Designing a nanobody against a Mailhella DUF2190 family protein

The target, a DUF2190 family protein from Mailhella: MQNKIQGTHLVIYAPSSTPVKGGDLVKLGDSFYGVAVNDLAVNETGIVDTDGVFELPKATGAVTQGAPLYVGSDGKVTATATDKAYCGRAFAAAGGSDATVKVMLNFGVDPSAYNAG

The starting nanobody, numbered sequentially along its chain: QVQLVESGGGSVQAGGSLRLSCAASGSGFSILLMGWYRQAPGKQRELVAAIDDYGTTYYADFVKGRFTISRDNAKNTVYLQMNSLKPEDTAVYYCKADAQSLYDYHKYYKYWGQGTQVTVSS

Computed backbone of the complex, before any changes:
Amino acid sequence: MQNKIQGTHLVIYAPSSTPVKGGDLVKLGDSFYGVAVNDLAVNETGIVDTDGVFELPKATGAVTQGAPLYVGSDGKVTATATDKAYCGRAFAAAGGSDATVKVMLNFGVDPSAYNAG
Amino acid sequence: QVQLVESGGGSVQAGGSLRLSCAASGSGFSILLMGWYRQAPGKQRELVAAIDDYGTTYYADFVKGRFTISRDNAKNTVYLQMNSLKPEDTAVYYCKADAQSLYDYHKYYKYWGQGTQVTVSS
């Protein structure tokens, strides 16, 4: 492929005050997230992956397959959009008390930003 | 698996130069990011410089243009040209590589070299 530059990984510099653990959801921009592929110490550069299905911590509440998903202030994924950033779509349903949800990261569009009018 | 072999460390007087090299060997991986870290006694390991597989460079603030990282993708080798060395640059310098498996693109690995000593005398 002559015009493909790379896969969908990005390089990040770990936050100055908090180490990053492998598997952590990392905010990269407005409604744009990555998942750290390995642990990162403070002041370490490393890789986040921005594409794929990731098992991430879920807030209480059932999630149906394909549901739009958002990140709360506690860093947990929820189907509740109010005052939260979009992070993708549910790959599979998750029960109300399940600790995690499988997220198609950065996939699709945020329906809460769309006015079908 | 990836093995990292560092070279080029040593002793130099302040104001001098050294060039560190780190060659990555192995198969079955794409090496996405290579870099240099240093650790002085009693201090935390810190980034010096990193370079990704497209040539984008990342430098710690203390480098202030004195060091230049470069990469030869054909040889999977990273270089750190260290100019205007100061006694505070004395540390063990570690090469790091971040790799992705060619057999399972969901698998990522970090590899660290054994370290090479850089000593800068006043």

All structures and binding outcomes here were computed, not measured.

Candidate 1. Changing binder tyrosine 108 to asparagine produced weaker predicted binding. This CDR3 tyrosine had rested against target Val37, and the small, polar asparagine may have covered that greasy side chain poorly. The variant could not be placed reliably, and the starting design remained the running best.

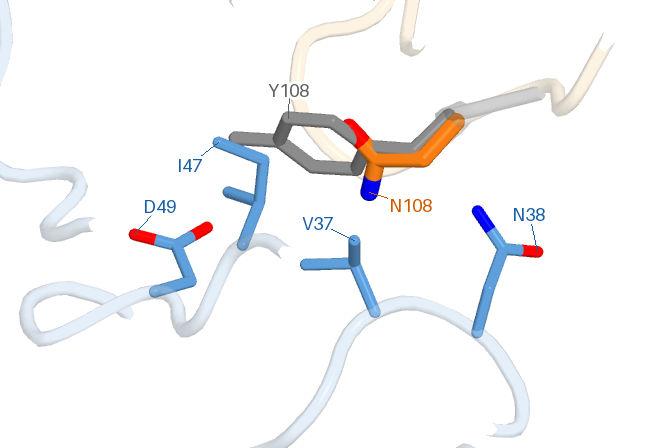
Tyrosine 108 to asparagine, overlaid on the earlier pose near target Val37 and Asn38, with the old side chain gray, the new one orange and target residues blue. Each close-up shows one of several predicted models, with close polar atoms joined by dashes; the discussion ignores those that don't recur across predictions.

Candidate 2. When the binder carried leucine 32 to isoleucine and leucine 33 to methionine, its predicted affinity fell. In CDR1, Leu32 had touched target His9 and Ile47, and Leu33 target Val11, Thr45 and Gly46. Both replacements were hydrophobic, so shape may have mattered, but the pose was uncertain and neither could be singled out. Both were dropped.

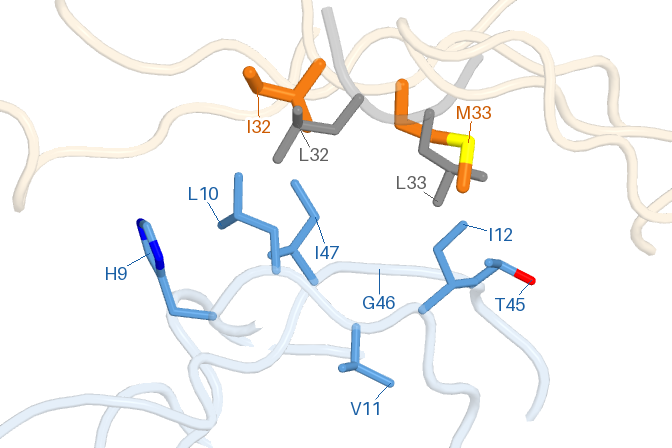
Leucine 32 to isoleucine and leucine 33 to methionine, near target His9, Val11 and Ile47.

Candidate 3. With tyrosine 108 to leucine in place, modelled binding fell. No dependable pose replaced the old contact with target Val37, suggesting that hydrophobicity alone was not enough here. The tyrosine stayed.

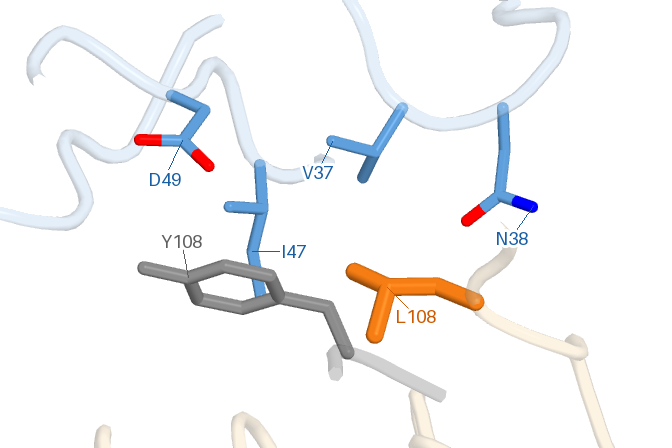
Tyrosine 108 to leucine, near target Val37 and Ile47.

Candidate 4. The predicted effect of aspartate 98 to tyrosine was reduced binding. This CDR3 aspartate had lain against target Ile47. A ring might seem a better partner for isoleucine, but it may have been too bulky, and the variant's placement was unclear. Asp98 was retained.

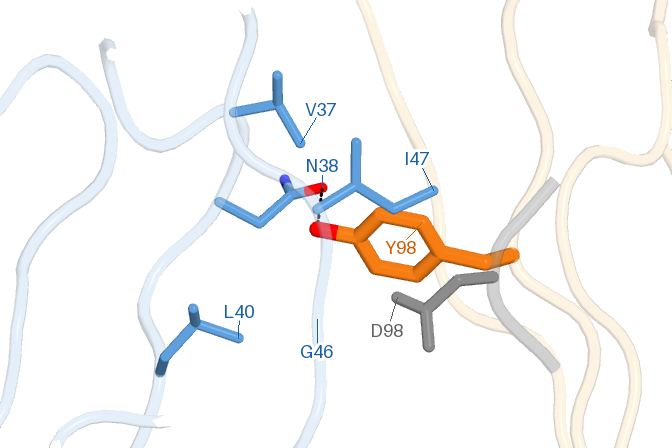
Aspartate 98 to tyrosine, near target Gly46 and Ile47.

Candidate 5. Tyrosine 108 to valine probably made little difference to predicted binding. Valine preserved the contact with target Val37, and its backbone hydrogen-bonded to target Asn38. Its branching near the backbone favors an extended chain, which might explain why it differed from leucine. The running best was unchanged.

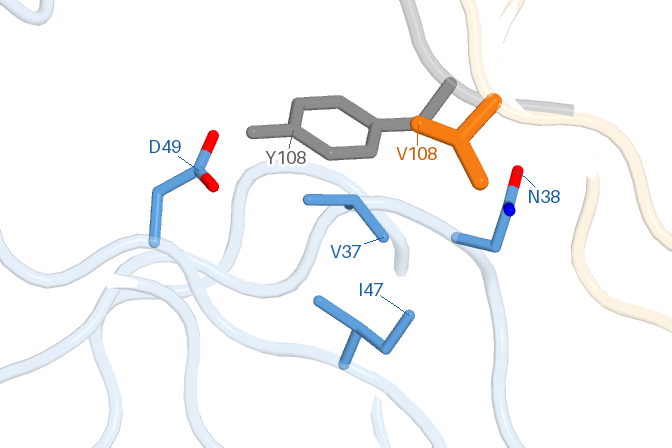
Tyrosine 108 to valine, near target Val37 and Asn38.

Candidate 6. Leucine 32 to isoleucine with tyrosine 108 to lysine gave weaker computed binding than the running best. The old side chains had met target His9, Ile47 and Val37, while the new ones could not be located with confidence. A charge beside target Val37 was a plausible cost, though not tested alone. Neither mutation was kept.

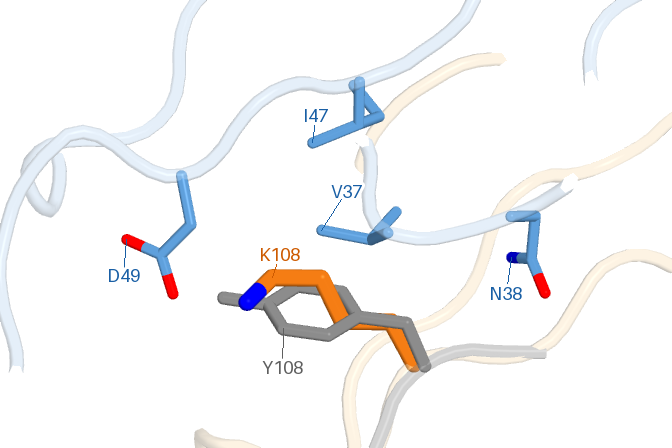
Tyrosine 108 to lysine, overlaid on the earlier pose near target Val37 and Asp49.

Candidate 7. What tyrosine 103 to glutamate produced was tighter predicted binding. Neither side chain at this CDR3 position made lasting contact with the target, so the contacts did not explain the gain. This design became the running best.

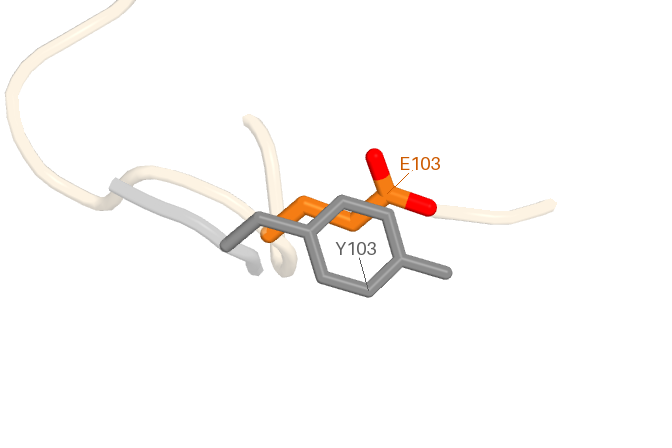
Tyrosine 103 to glutamate, with no target residue close enough to draw.

Candidate 8. When the binder carried tyrosine 108 to aspartate, its expected affinity fell sharply. In the running best, Tyr108 touched target Val37 and Asp49, hydrogen-bonded to that aspartate, and bonded through its backbone to target Asn38. The variant had no trustworthy pose, plausibly because it lost hydrophobic surface and brought two negative charges together. It was discarded.

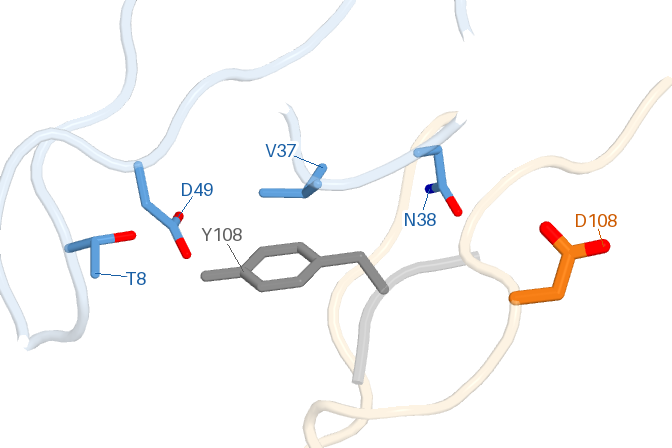
Tyrosine 108 to aspartate, overlaid on the earlier pose near target Val37, Asn38 and Asp49.

Candidate 9. With leucine 33 to tryptophan, tyrosine 105 to leucine and tyrosine 109 to histidine in place, predicted binding fell steeply. Binder Leu33 had nestled against target Ile12, Gly46 and Ile47, whereas in CDR3 Tyr105 had no steady partner and Tyr109 only grazed target Asn38. Crowding by tryptophan was a reasonable suspect, but the pose was unresolved and the mutations inseparable. All were dropped.

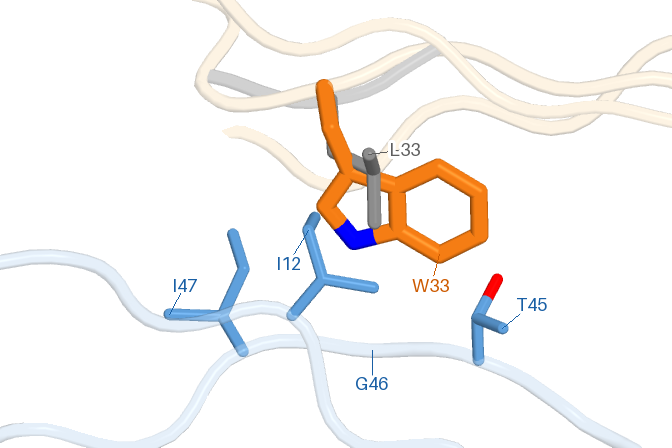
Leucine 33 to tryptophan, overlaid on the earlier pose near target Ile12, Gly46 and Ile47.

Candidate 10. The effect of aspartate 52 to isoleucine, aspartate 53 to tyrosine and threonine 56 to glutamine was a large improvement in predicted binding. None of the old CDR2 side chains had steadily engaged the target. Now Ile52 met target Leu10, Tyr53 lay against target Gln6 and hydrogen-bonded to Thr8, and Gln56 reached target Ile12. Binder Ala50 and Tyr58 gained contacts with target Thr45 and Ala14 respectively, and binder Tyr54 bonded to the backbone of target Leu10. Binder Lys96 and Asp98 lost their packing against target Glu44 and Ile47. Trading two idle charges for surface suited to a hydrophobic strand probably helped, though no one mutation could take the credit. All three entered the running best.

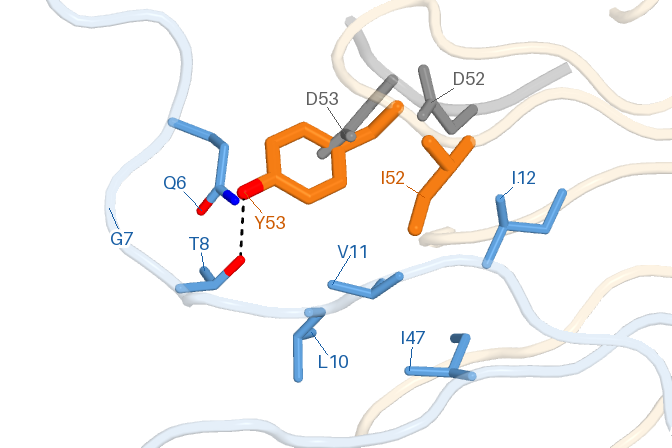
Aspartate 52 to isoleucine and aspartate 53 to tyrosine, near target Gln6, Thr8 and Leu10.

Candidate 11. Leucine 32 to isoleucine with tyrosine 105 to proline probably improved binding, according to the prediction. Binder Leu32 had by now touched only target Ile47, and isoleucine reached Leu10 as well. Position 105 stayed clear of the target, while binder Ile52 gained target Val11 and binder Tyr108 gained target Ile47. Ile32 had appeared in two weaker candidates, but with different partners and before CDR2 changed, so its own contribution remained unknown. Both mutations were carried forward.

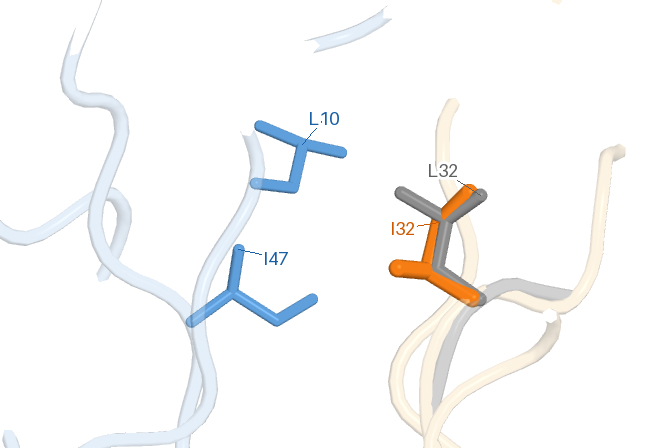
Leucine 32 to isoleucine, near target Leu10 and Ile47.

Candidate 12. Lysine 110 to aspartate was predicted to bind far more weakly than the running best. This CDR3 lysine had lain against target Asn38, hydrogen-bonded to the backbone of Asp39 and formed a salt bridge with Glu44. Reversing the charge probably turned attraction into repulsion, and no reliable pose emerged. The lysine stayed.

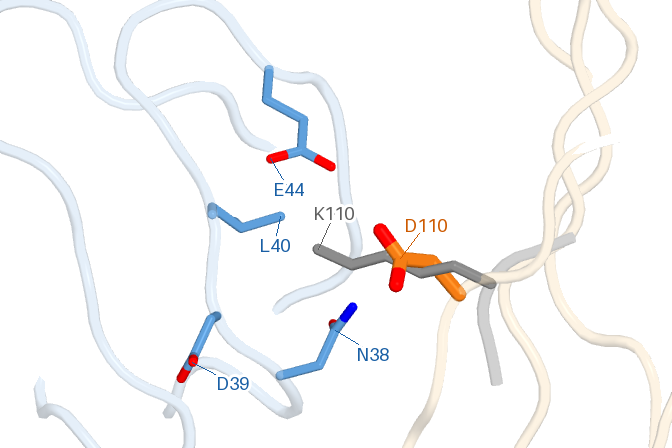
Lysine 110 to aspartate, near target Asp39 and Glu44.

Candidate 13. Tyrosine 54 to serine with lysine 110 to tyrosine produced much weaker modelled binding. Binder Ser54 touched and hydrogen-bonded to target Gln6, but lost the tyrosine's contact with Ile5 and its bond to the Leu10 backbone. Binder Tyr110 kept the contacts with target Asn38 and Asp39 but could not form the salt bridge to Glu44. Binder Tyr53 also lost its bond to target Thr8. Either mutation could have been responsible, and both were dropped.

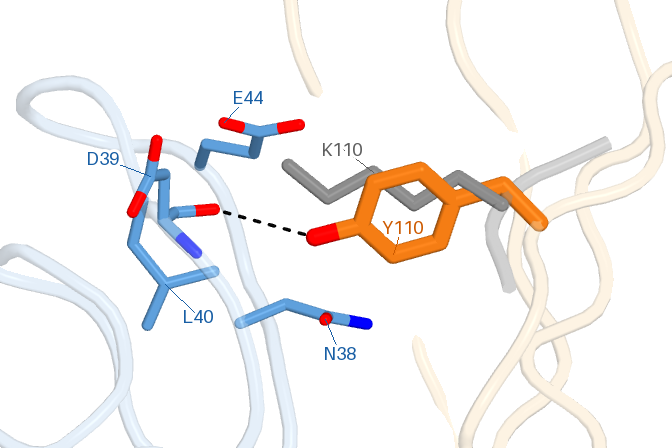
Lysine 110 to tyrosine, near target Asn38, Asp39 and Glu44.

Candidate 14. When the binder carried serine 30 to arginine, its predicted affinity held about steady. The CDR1 serine had no stable contact, and arginine merely brushed target Thr8, apparently too lightly to matter. It was not adopted.

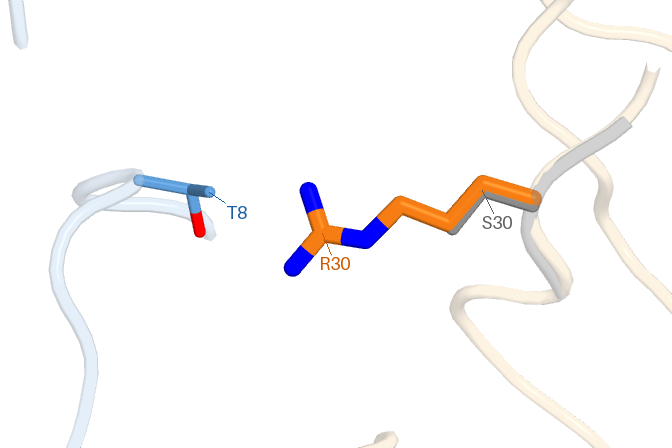
Serine 30 to arginine, near target Thr8.

Candidate 15. With histidine 106 to tyrosine in place, computed binding stayed roughly level. Neither ring at this CDR3 position engaged the target consistently, and the histidine was kept.

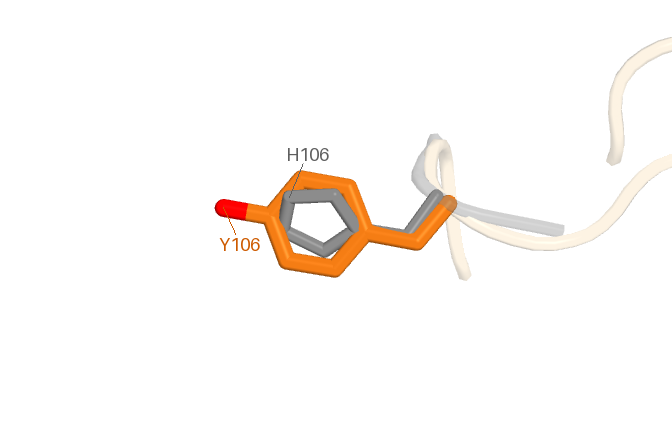
Histidine 106 to tyrosine, with no target residue close enough to draw.

Candidate 16. The predicted effect of isoleucine 32 to tyrosine, leucine 33 to aspartate and tyrosine 109 to asparagine was greatly reduced binding. Binder Ile32 and Leu33 had together covered target Leu10, Ile12, Thr45, Gly46 and Ile47, while binder Tyr109 only skimmed target Asn38. Adding bulk and charge at that largely hydrophobic patch was probably costly, but the pose was uncertain and blame could not be divided. None was kept.

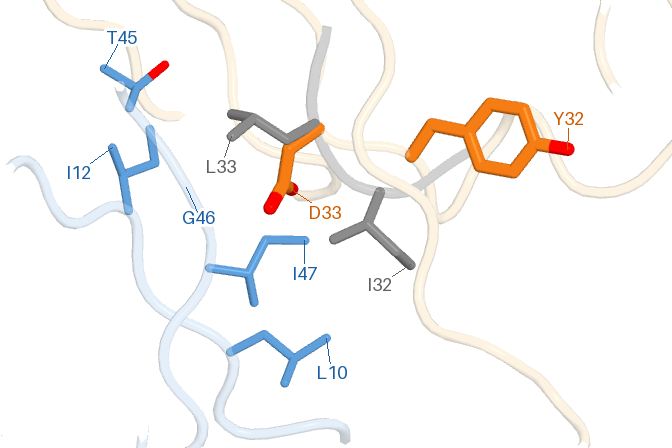
Isoleucine 32 to tyrosine and leucine 33 to aspartate, overlaid on the earlier pose near target Leu10, Ile12 and Ile47.

The best design overall was candidate 11, carrying Ile32, Ile52, Tyr53, Gln56, Glu103 and Pro105. It was predicted to bind far better than the start, with a confidently modelled interface.

Its sequence: QVQLVESGGGSVQAGGSLRLSCAASGSGFSIILMGWYRQAPGKQRELVAAIIYYGQTYYADFVKGRFTISRDNAKNTVYLQMNSLKPEDTAVYYCKADAQSLEDPHKYYKYWGQGTQVTVSS

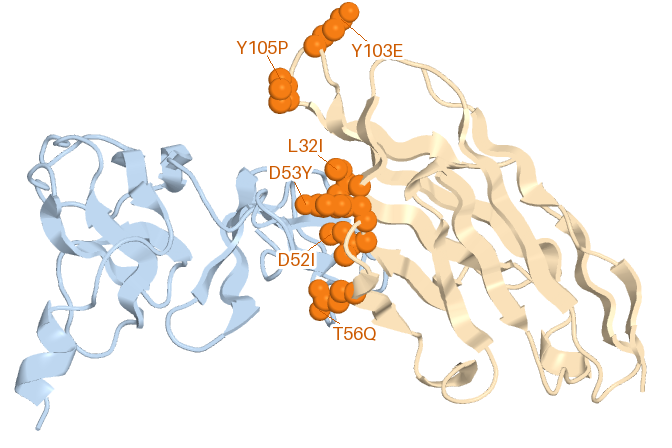
The final complex, with the target pale blue, the binder pale orange and the mutated side chains as orange spheres.

The predictions favored medium-sized aliphatic side chains at binder positions 32, 33 and 52, covering target Leu10, Val11, Ile12 and Ile47. Around them, binder Tyr53 and Tyr54 supplied hydrogen bonds to target Thr8 and the Leu10 backbone, and binder Gln56 and Tyr58 rested on target Ile12. Binder Tyr37 and Lys96, never varied, hydrogen-bonded to target Thr45. Positive charge appeared to suit target Glu44, which paired with binder Lys96 and Lys110. Beside target Val37, binder position 108 favored tyrosine and tolerated valine.

The predictions disfavored aspartate at binder positions 108 and 110, asparagine or leucine at 108, and tyrosine at 98. Replacing binder Leu33 or Tyr54 also looked risky, although those mutations were only tried alongside others.